Substitutions in a minibinder against a Streptomyces protein

The target was a peptidoglycan binding-like domain-containing protein from Streptomyces.

Target sequence: MNMRRHLALASATAVLGGGLAIAPAASAGAVTAPADAPAKEYSCSKIWYSGTALTVRGHTGKRVIEVQCLLKLSQQTGKFWKNHGYKVDGIFGPNTERAVKYHQSKAHILVDGKVGKQTWKTLRTYKY

Starting binder sequence: QKWLTPKEVAKIVNLSESEVKKLIKEWAKSVEPDDPVDVEKLLIAEQAILHFVYFLREKGIIQ

Folding the sequences together gives this model.
């Protein structure tokens, strides 16, 4: 560990470690949930999004929360969601993509893991 | 967009129409404004029915 600097901001020093521009292995780009994100699960008792915008891996926000709620609450996919321990966290990661593909397979539509107009329609079809 | 009447919703959730009207009003106060409920006509957007069912389960009103 070299004294590279003055410590305007001790974070860098840390593990460097640290330094400067290269925080130690601060892993940018991990596809897991962000480290500082709470393990928060949103309630599905509210409508978060009523639109049909394309929603895919890497997206976040209200569209993703809505996809996840529809998957969690659907008779066709809810057991799959629950049994795999998936969370309504507003992050379209590998788990959400897998659940979307499962839905698309059960709905007999293109299985691409992407929520376009057709997948929005089938996610919103109530079967009673 | 299709809308469900309280009678249609009552059949879906197995409650009386009177109970459903009361619960739609209650739910309308707790959701984000606008789209899922027509408060004057007591209608629920069909695409929101699963969210309403979840609301009822959270309140312990249905299983």
């Amino acid at each position: 560990m070299n004294m590279r600097r003055h410590l305007a901001l001790a974070s860098a020093t840390a593990v460097l470690g640290g330094g400067l521009a290269i925080a130690p292995a601060a892993s940018a780009g991990a596809v897991t949930a962000p480290a500082d994100a709470p393990a928060k699960e949103y309630s599905c008792s509210k409508i978060w999004y009523s639109g049909t915008a394309l929603t895919v891996r890497g997206h976040t926000g209200k569209r993703v929360i809505e996809v996840q709620c529809l998957l969690k609450l659907s008779q066709q996919t809810g057991k799959f969601w629950k049994n795999h321990g998936y969370k309504v966290d507003g992050i379209f990661g590998p788990n959400t993509e897998r659940a979307v593909k499962y839905h698309q397979s059960k709905a007999h539509i293109l299985v691409d893991g992407k929520v376009g107009k057709q997948t929005w329609k089938t996610l919103r079809t109530y079967k009673y | 967009q299709k809308w469900l009447t309280p009678k249609e919703v009552a059949k879906i959730v197995n409650l009386s129409e009177s109970e459903v009207k009361k619960l739609i009003k209650e739910w309308a106060k707790s959701v984000e404004p606008d789209d899922p409920v027509d408060v004057e006509k007591l209608l629920i957007a069909e695409q929101a029915i699963l969210h309403f069912v979840y609301f009822l389960r959270e309140k312990g009103i249905i299983q």

Nothing was measured in a lab: every structure and effect here is a computational prediction.

The first variant made two binder substitutions, Ala48Val and Leu50Pro. Loop residue Ala48 had rested on target Ile47, and Leu50, in helix 3, on target Leu73 and Tyr126. Predicted affinity fell sharply. The binder could not be placed reliably, perhaps because proline, lacking a backbone NH, disturbed the helix.

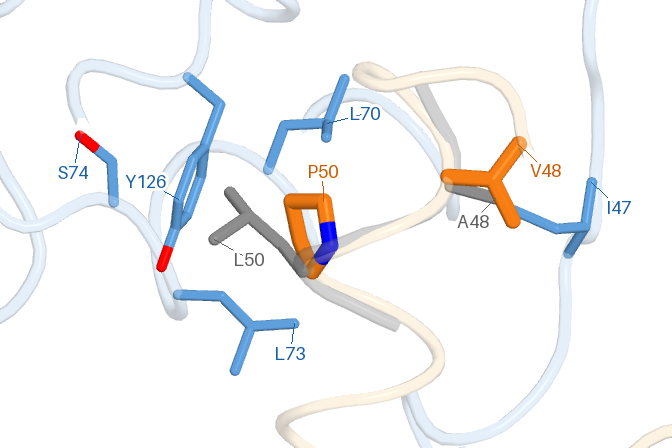
Leu50Pro and Ala48Val laid onto the earlier pose near target Ile47, Leu73 and Tyr126, with old side chains gray, new ones orange and target residues blue. Each close-up shows one of several predicted models, with close polar atoms joined by dashes; the description keeps to bonds found in a majority of the models.

Next came Val31Asn, Leu50Lys and Glu58Ser. Loop residue Val31 had no steady partner, Leu50 lay against target Leu73 and Tyr126, and Glu58, in helix 3, hydrogen-bonded to target Ser45. The computed verdict was beneficial, making this the running best. Asn31 met target Lys46, Ser58 only grazed Ser45, and Lys50 kept leucine's packing while hydrogen-bonding to the backbone of target Leu123. Lysine's greasy stem and polar tip may suit that spot, though no substitution could be credited alone.

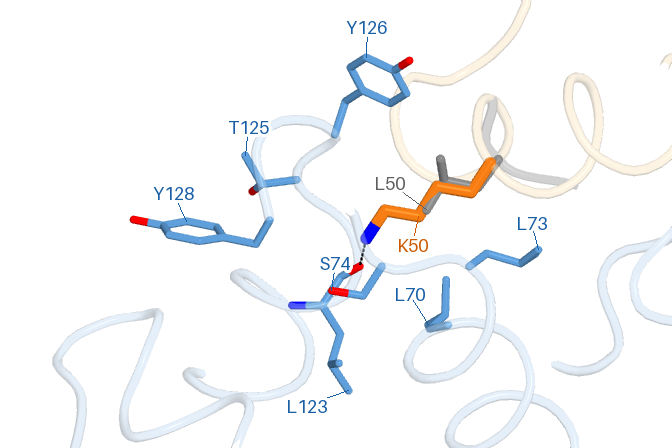
Leu50Lys beside target Leu73, Leu123 and Tyr126.

Glu32Ile changed a loop residue with no lasting target contact. The model returned greatly impaired binding. Ile32 found no partner either, but the binder shifted, losing packing between its Ile12, Asn31 and Pro36 and target Tyr126, Lys46 and Ile47, respectively. The effect was presumably indirect, through loop shape.

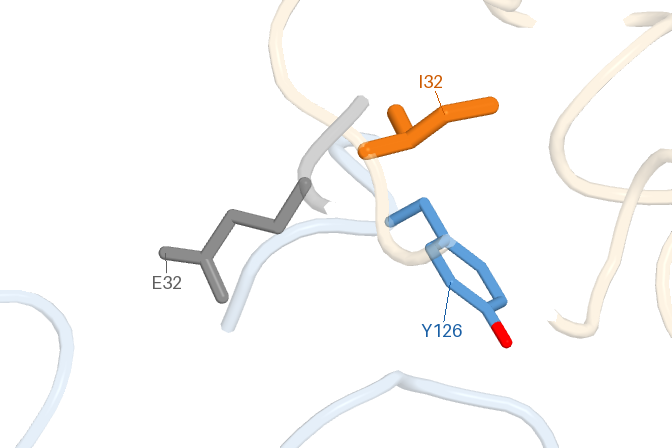
Glu32Ile and target Tyr126, with the old binder laid onto the new pose.

Lys50Ser shortened the side chain that reached target Leu73, Tyr126 and Leu123. As a result, predicted affinity was neither appreciably gained nor lost, and Lys50 stayed. Serine kept the packing without the Leu123 bond, while binder Ile12 picked up target Tyr128. That hydrogen bond therefore seemed dispensable.

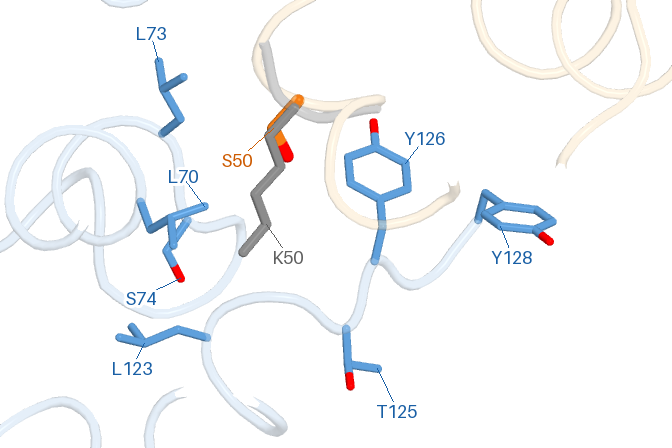
Lys50Ser near target Leu73, Leu123 and Tyr126.

Ile12Lys, Glu32Ile and Ala48Val came together. Ile12, in helix 1, had leaned on target Tyr126 and Ala48 on target Ile47, while Glu32 had no steady partner. Against the running best, modelled binding was weaker. Lys12 merely brushed target Tyr128, although Val48 kept its contact, binder Trp27 gained target Ile47, and Lys50 bonded to the backbone of target Thr125. Either Ile32 or the lost Tyr126 packing could have been responsible.

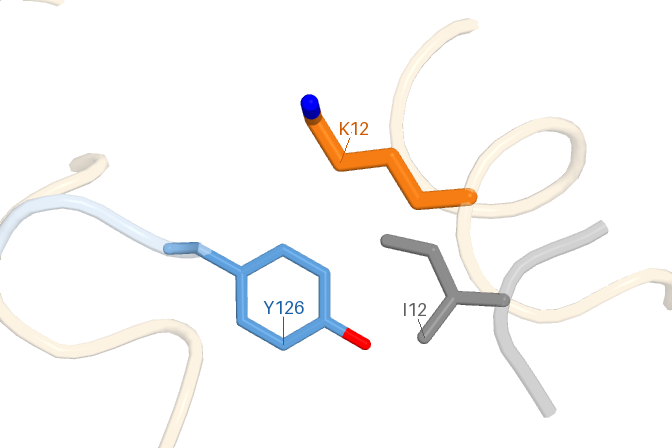
Ile12Lys beside target Tyr126.

Pro36Ser and Lys50Pro altered a loop contact with target Ile47 and the helix contact with target Leu73, Tyr126 and Leu123. Predicted affinity fell. Ser36 only skimmed the target, Pro50 kept the packing without the hydrogen bond, and binder Ile12 left Tyr126. Proline may have distorted helix 3, but its effect was not isolated here.

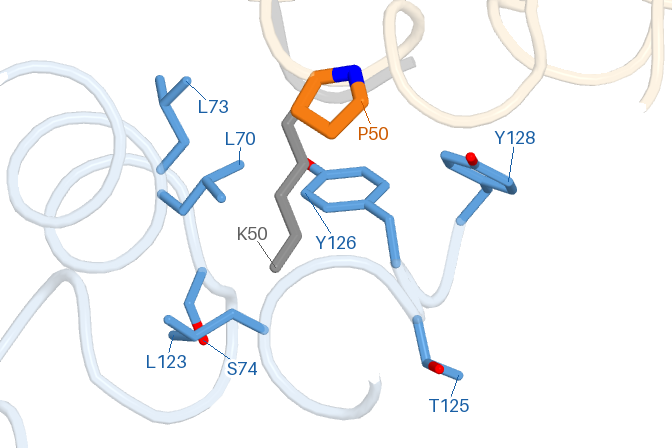
Lys50Pro near target Leu73, Leu123 and Tyr126.

Glu46Tyr and Phe55Ile changed two lightly engaged residues: loop Glu46 had grazed target Arg124, Thr125 and Tyr126, and Phe55, in helix 3, target Ser45. The computed verdict was strongly detrimental. No dependable binding arrangement emerged, which such faint contacts did not explain.

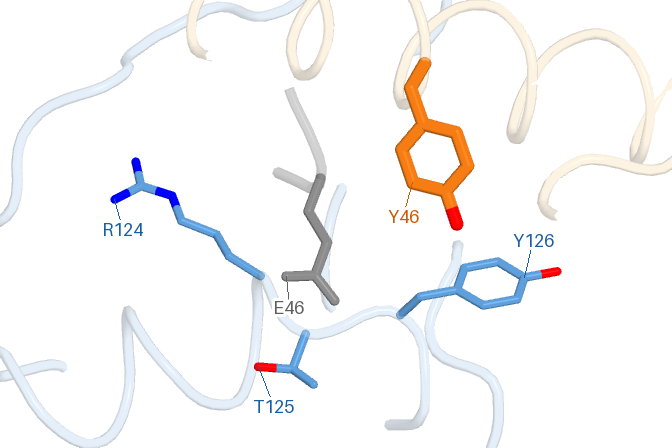
Glu46Tyr laid onto the earlier pose near target Arg124, Thr125 and Tyr126.

Ile12Phe put a ring where isoleucine had met target Tyr126. The model indicated impaired binding. Phe12 hardly reached the tyrosine, the binder moved, and its Asn31 lost target Lys46. Since lysine had also lost this packing, isoleucine's shape probably mattered along with its hydrophobicity.

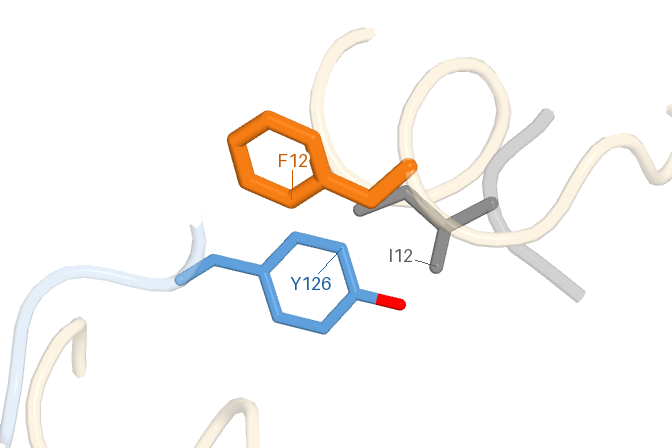
Ile12Phe beside target Tyr126.

Another variant combined Glu32Ile, Ala48Val and Ser58Glu. Glu32 had lacked a steady contact, Ala48 had sat on target Ile47, and Ser58 had brushed target Ser45. Much predicted affinity was lost as a result. The binder's placement became uncertain, with Ile32 a likely contributor given its effect alone.

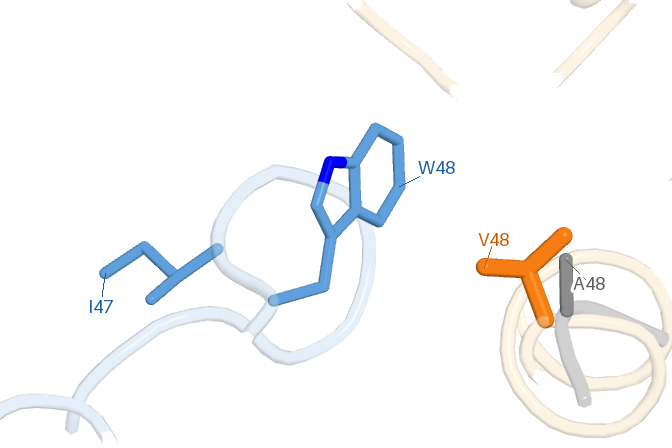
Ala48Val near target Ile47 and Trp48.

Trp27Leu replaced a helix 2 residue that hydrogen-bonded to the backbone of target Ser45. Compared with the running best, predicted binding was far weaker. No trustworthy complex emerged. Leucine lacks both the ring NH and the bulk of tryptophan, and either might have mattered.

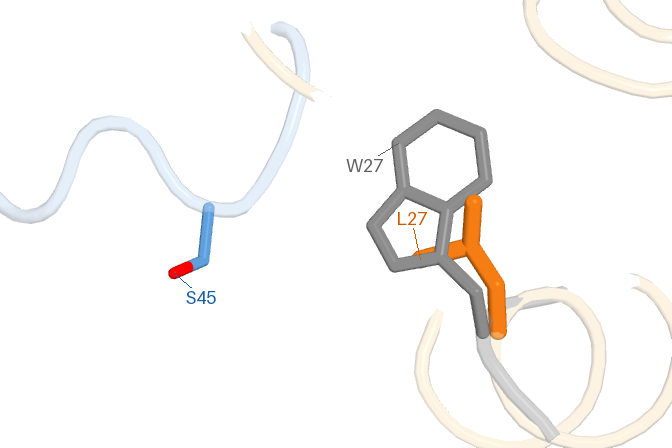
Trp27Leu laid onto the earlier pose beside target Ser45.

Glu32Tyr, Gln47Glu and Lys50Leu followed. Glu32 had no regular partner, loop Gln47 had packed against and hydrogen-bonded to target Arg124, and Lys50 had contacted target Leu73, Tyr126 and Leu123. Expected affinity dropped steeply. Glutamate can pair with arginine, but there was no reliable structure to inspect. Losing Glu32 was again a suspect, though the effects could not be separated.

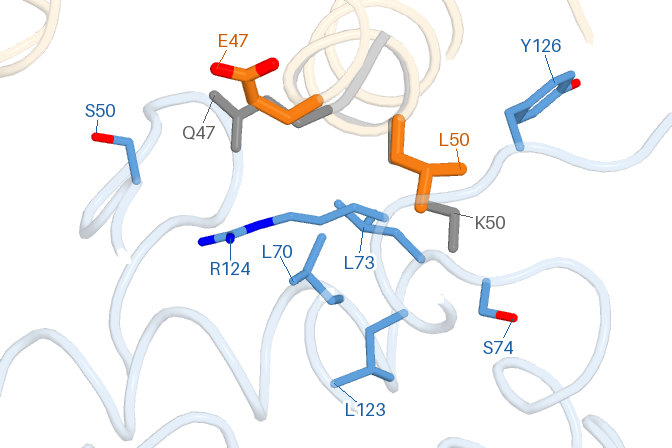
Lys50Leu and Gln47Glu near target Leu73, Arg124 and Tyr126.

Pro36Ser and Ala48Val changed two loop residues that both rested on target Ile47. The computed verdict was favorable, and both entered the running best. Ser36 let go, but Val48 held Ile47 and binder Trp27 joined it. Binder Glu46 also packed against target Tyr126 and hydrogen-bonded to its backbone. A larger hydrophobic side chain and a freer loop may have improved the fit. Both substitutions had appeared in losing variants, apparently hindered by their companions.

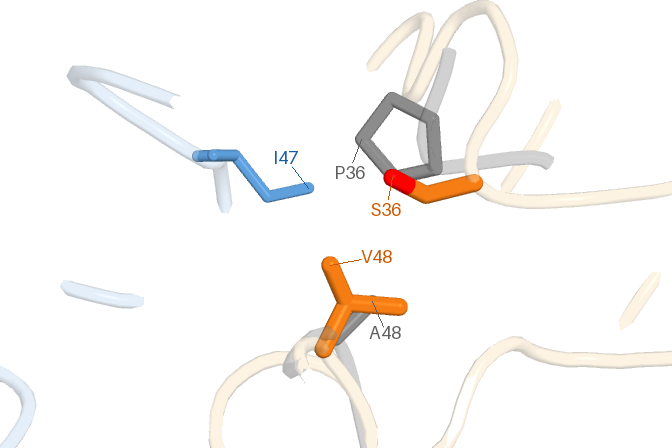
Ala48Val and Pro36Ser around target Ile47.

Lys50Pro was then tried alone, at the contact with target Leu73, Tyr126 and Leu123. The model reported severely impaired binding. Pro50 still packed but lost the Leu123 bond, and binder Glu46 released Tyr126, although Ile12 gained target Tyr128. Serine had shed the same bond harmlessly, so proline's backbone constraints were the likelier cause.

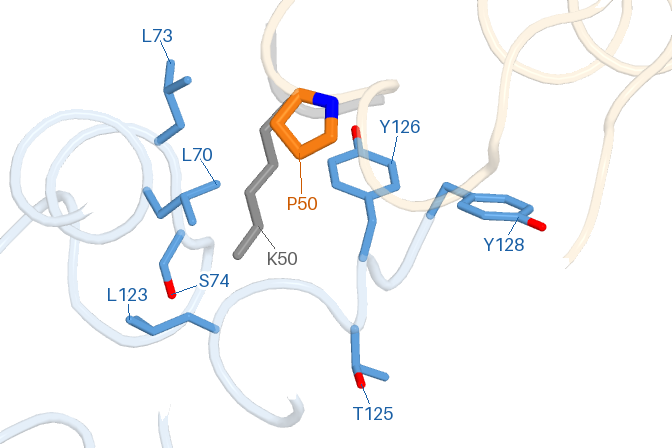
Lys50Pro beside target Leu73, Leu123 and Tyr126.

Tyr54Glu replaced a helix 3 ring lying across target Ser43, Cys44, Ser45 and Leu73. Predicted affinity was gained as a result, giving a new running best. Glu54 retained all but Ser43 and added no hydrogen bond, so contacts did not explain the gain. Its negative charge may have suited the nearby target Lys72.

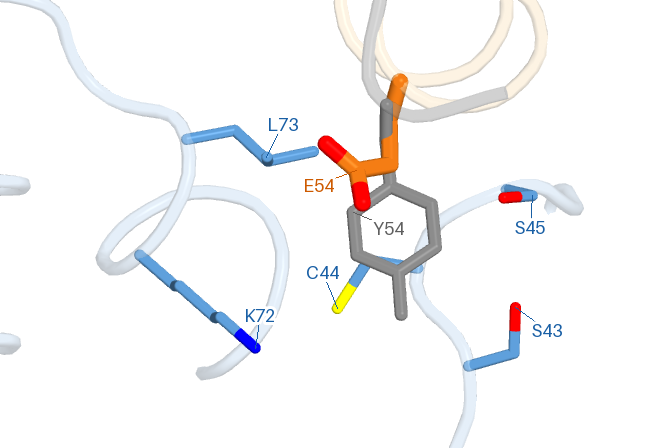
Tyr54Glu among target Ser43, Cys44, Ser45, Lys72 and Leu73.

Lys50Phe and His51Gln changed neighbors in helix 3. Lys50 had touched target Leu73, Tyr126 and Leu123. His51 had packed against target Lys46 and Ile47 and hydrogen-bonded to target Glu66 and the backbones of Cys44 and Lys46. Relative to the running best, modelled binding was much weaker. The binder had no convincing placement. Glutamine probably could not reproduce histidine's network, though phenylalanine's bulk might also have hurt.

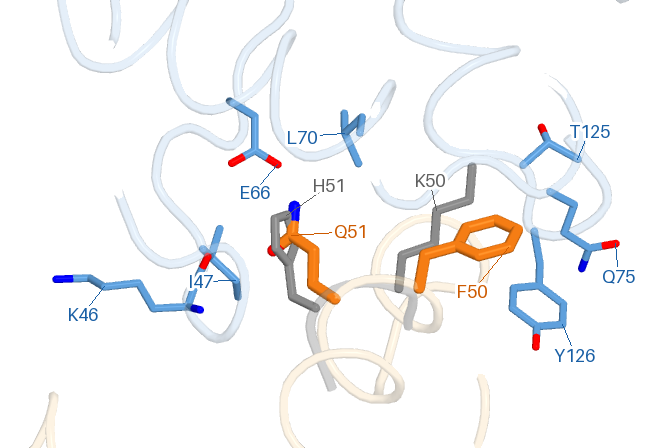
His51Gln and Lys50Phe laid onto the earlier pose near target Lys46, Ile47, Glu66 and Tyr126.

Phe55Leu and Ser58Thr altered helix 3 residues that only skimmed target Ser45. Predicted affinity plunged, leaving the binding arrangement unresolved. Both variants lacking Phe55 had now fared badly, hinting that its ring supported the binder's fold, but neither isolated it.

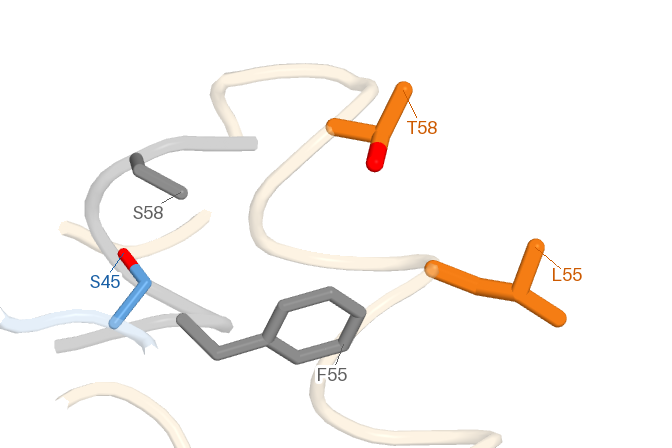
Phe55Leu and Ser58Thr laid onto the earlier pose near target Ser45.

Asp34Ala trimmed a loop residue that lay against target Ile47 and hydrogen-bonded to target Ser50. The computed verdict was heavily detrimental. Ala34 made no lasting contact, suggesting that the carboxylate had tethered this loop to the target.

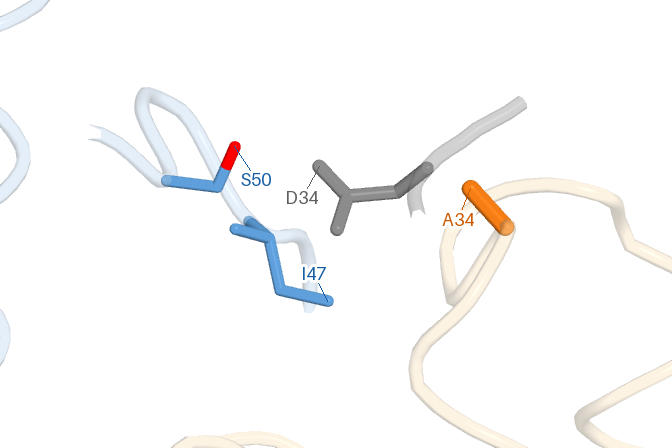
Asp34Ala beside target Ile47 and Ser50.

The overall best design carried Val31Asn, Pro36Ser, Ala48Val, Leu50Lys, Tyr54Glu and Glu58Ser. Its interface was confidently modelled, and its predicted binding was far better than the starting design's.

Final binder sequence: QKWLTPKEVAKIVNLSESEVKKLIKEWAKSNEPDDSVDVEKLLIAEQVIKHFVEFLRSKGIIQ

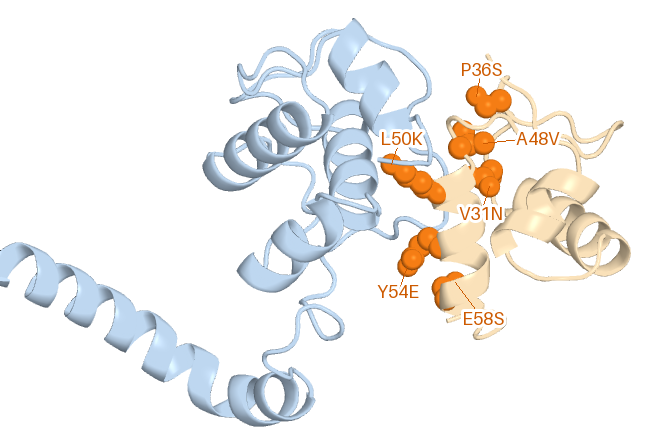
The final complex, with the target pale blue, the binder pale orange and side chains that differ from the start as orange spheres.

Overall, the predictions favored hydrophobic cover for two target residues: binder Ile12 and the untested Ile49 on Tyr126, and binder Val48 and Trp27 on Ile47. They also favored well-placed hydrogen bonds, from binder Trp27 to the target's Ser45 backbone, from Asp34 to target Ser50, and probably from His51 to target Glu66 and the nearby backbone. The binder's polar Asn31, Glu46 and Gln47 met target Lys46, Tyr126 and Arg124, respectively. Beside target Leu73, binder position 50 accepted lysine or serine, and position 54 preferred glutamate to tyrosine.

In the binder, the predictions argued against proline at 50, phenylalanine at 12, leucine at 27, alanine at 34 and isoleucine at 32, even though Glu32 had no steady target contact. Less certainly, since they were changed only in combinations, His51 and Phe55 also looked worth keeping.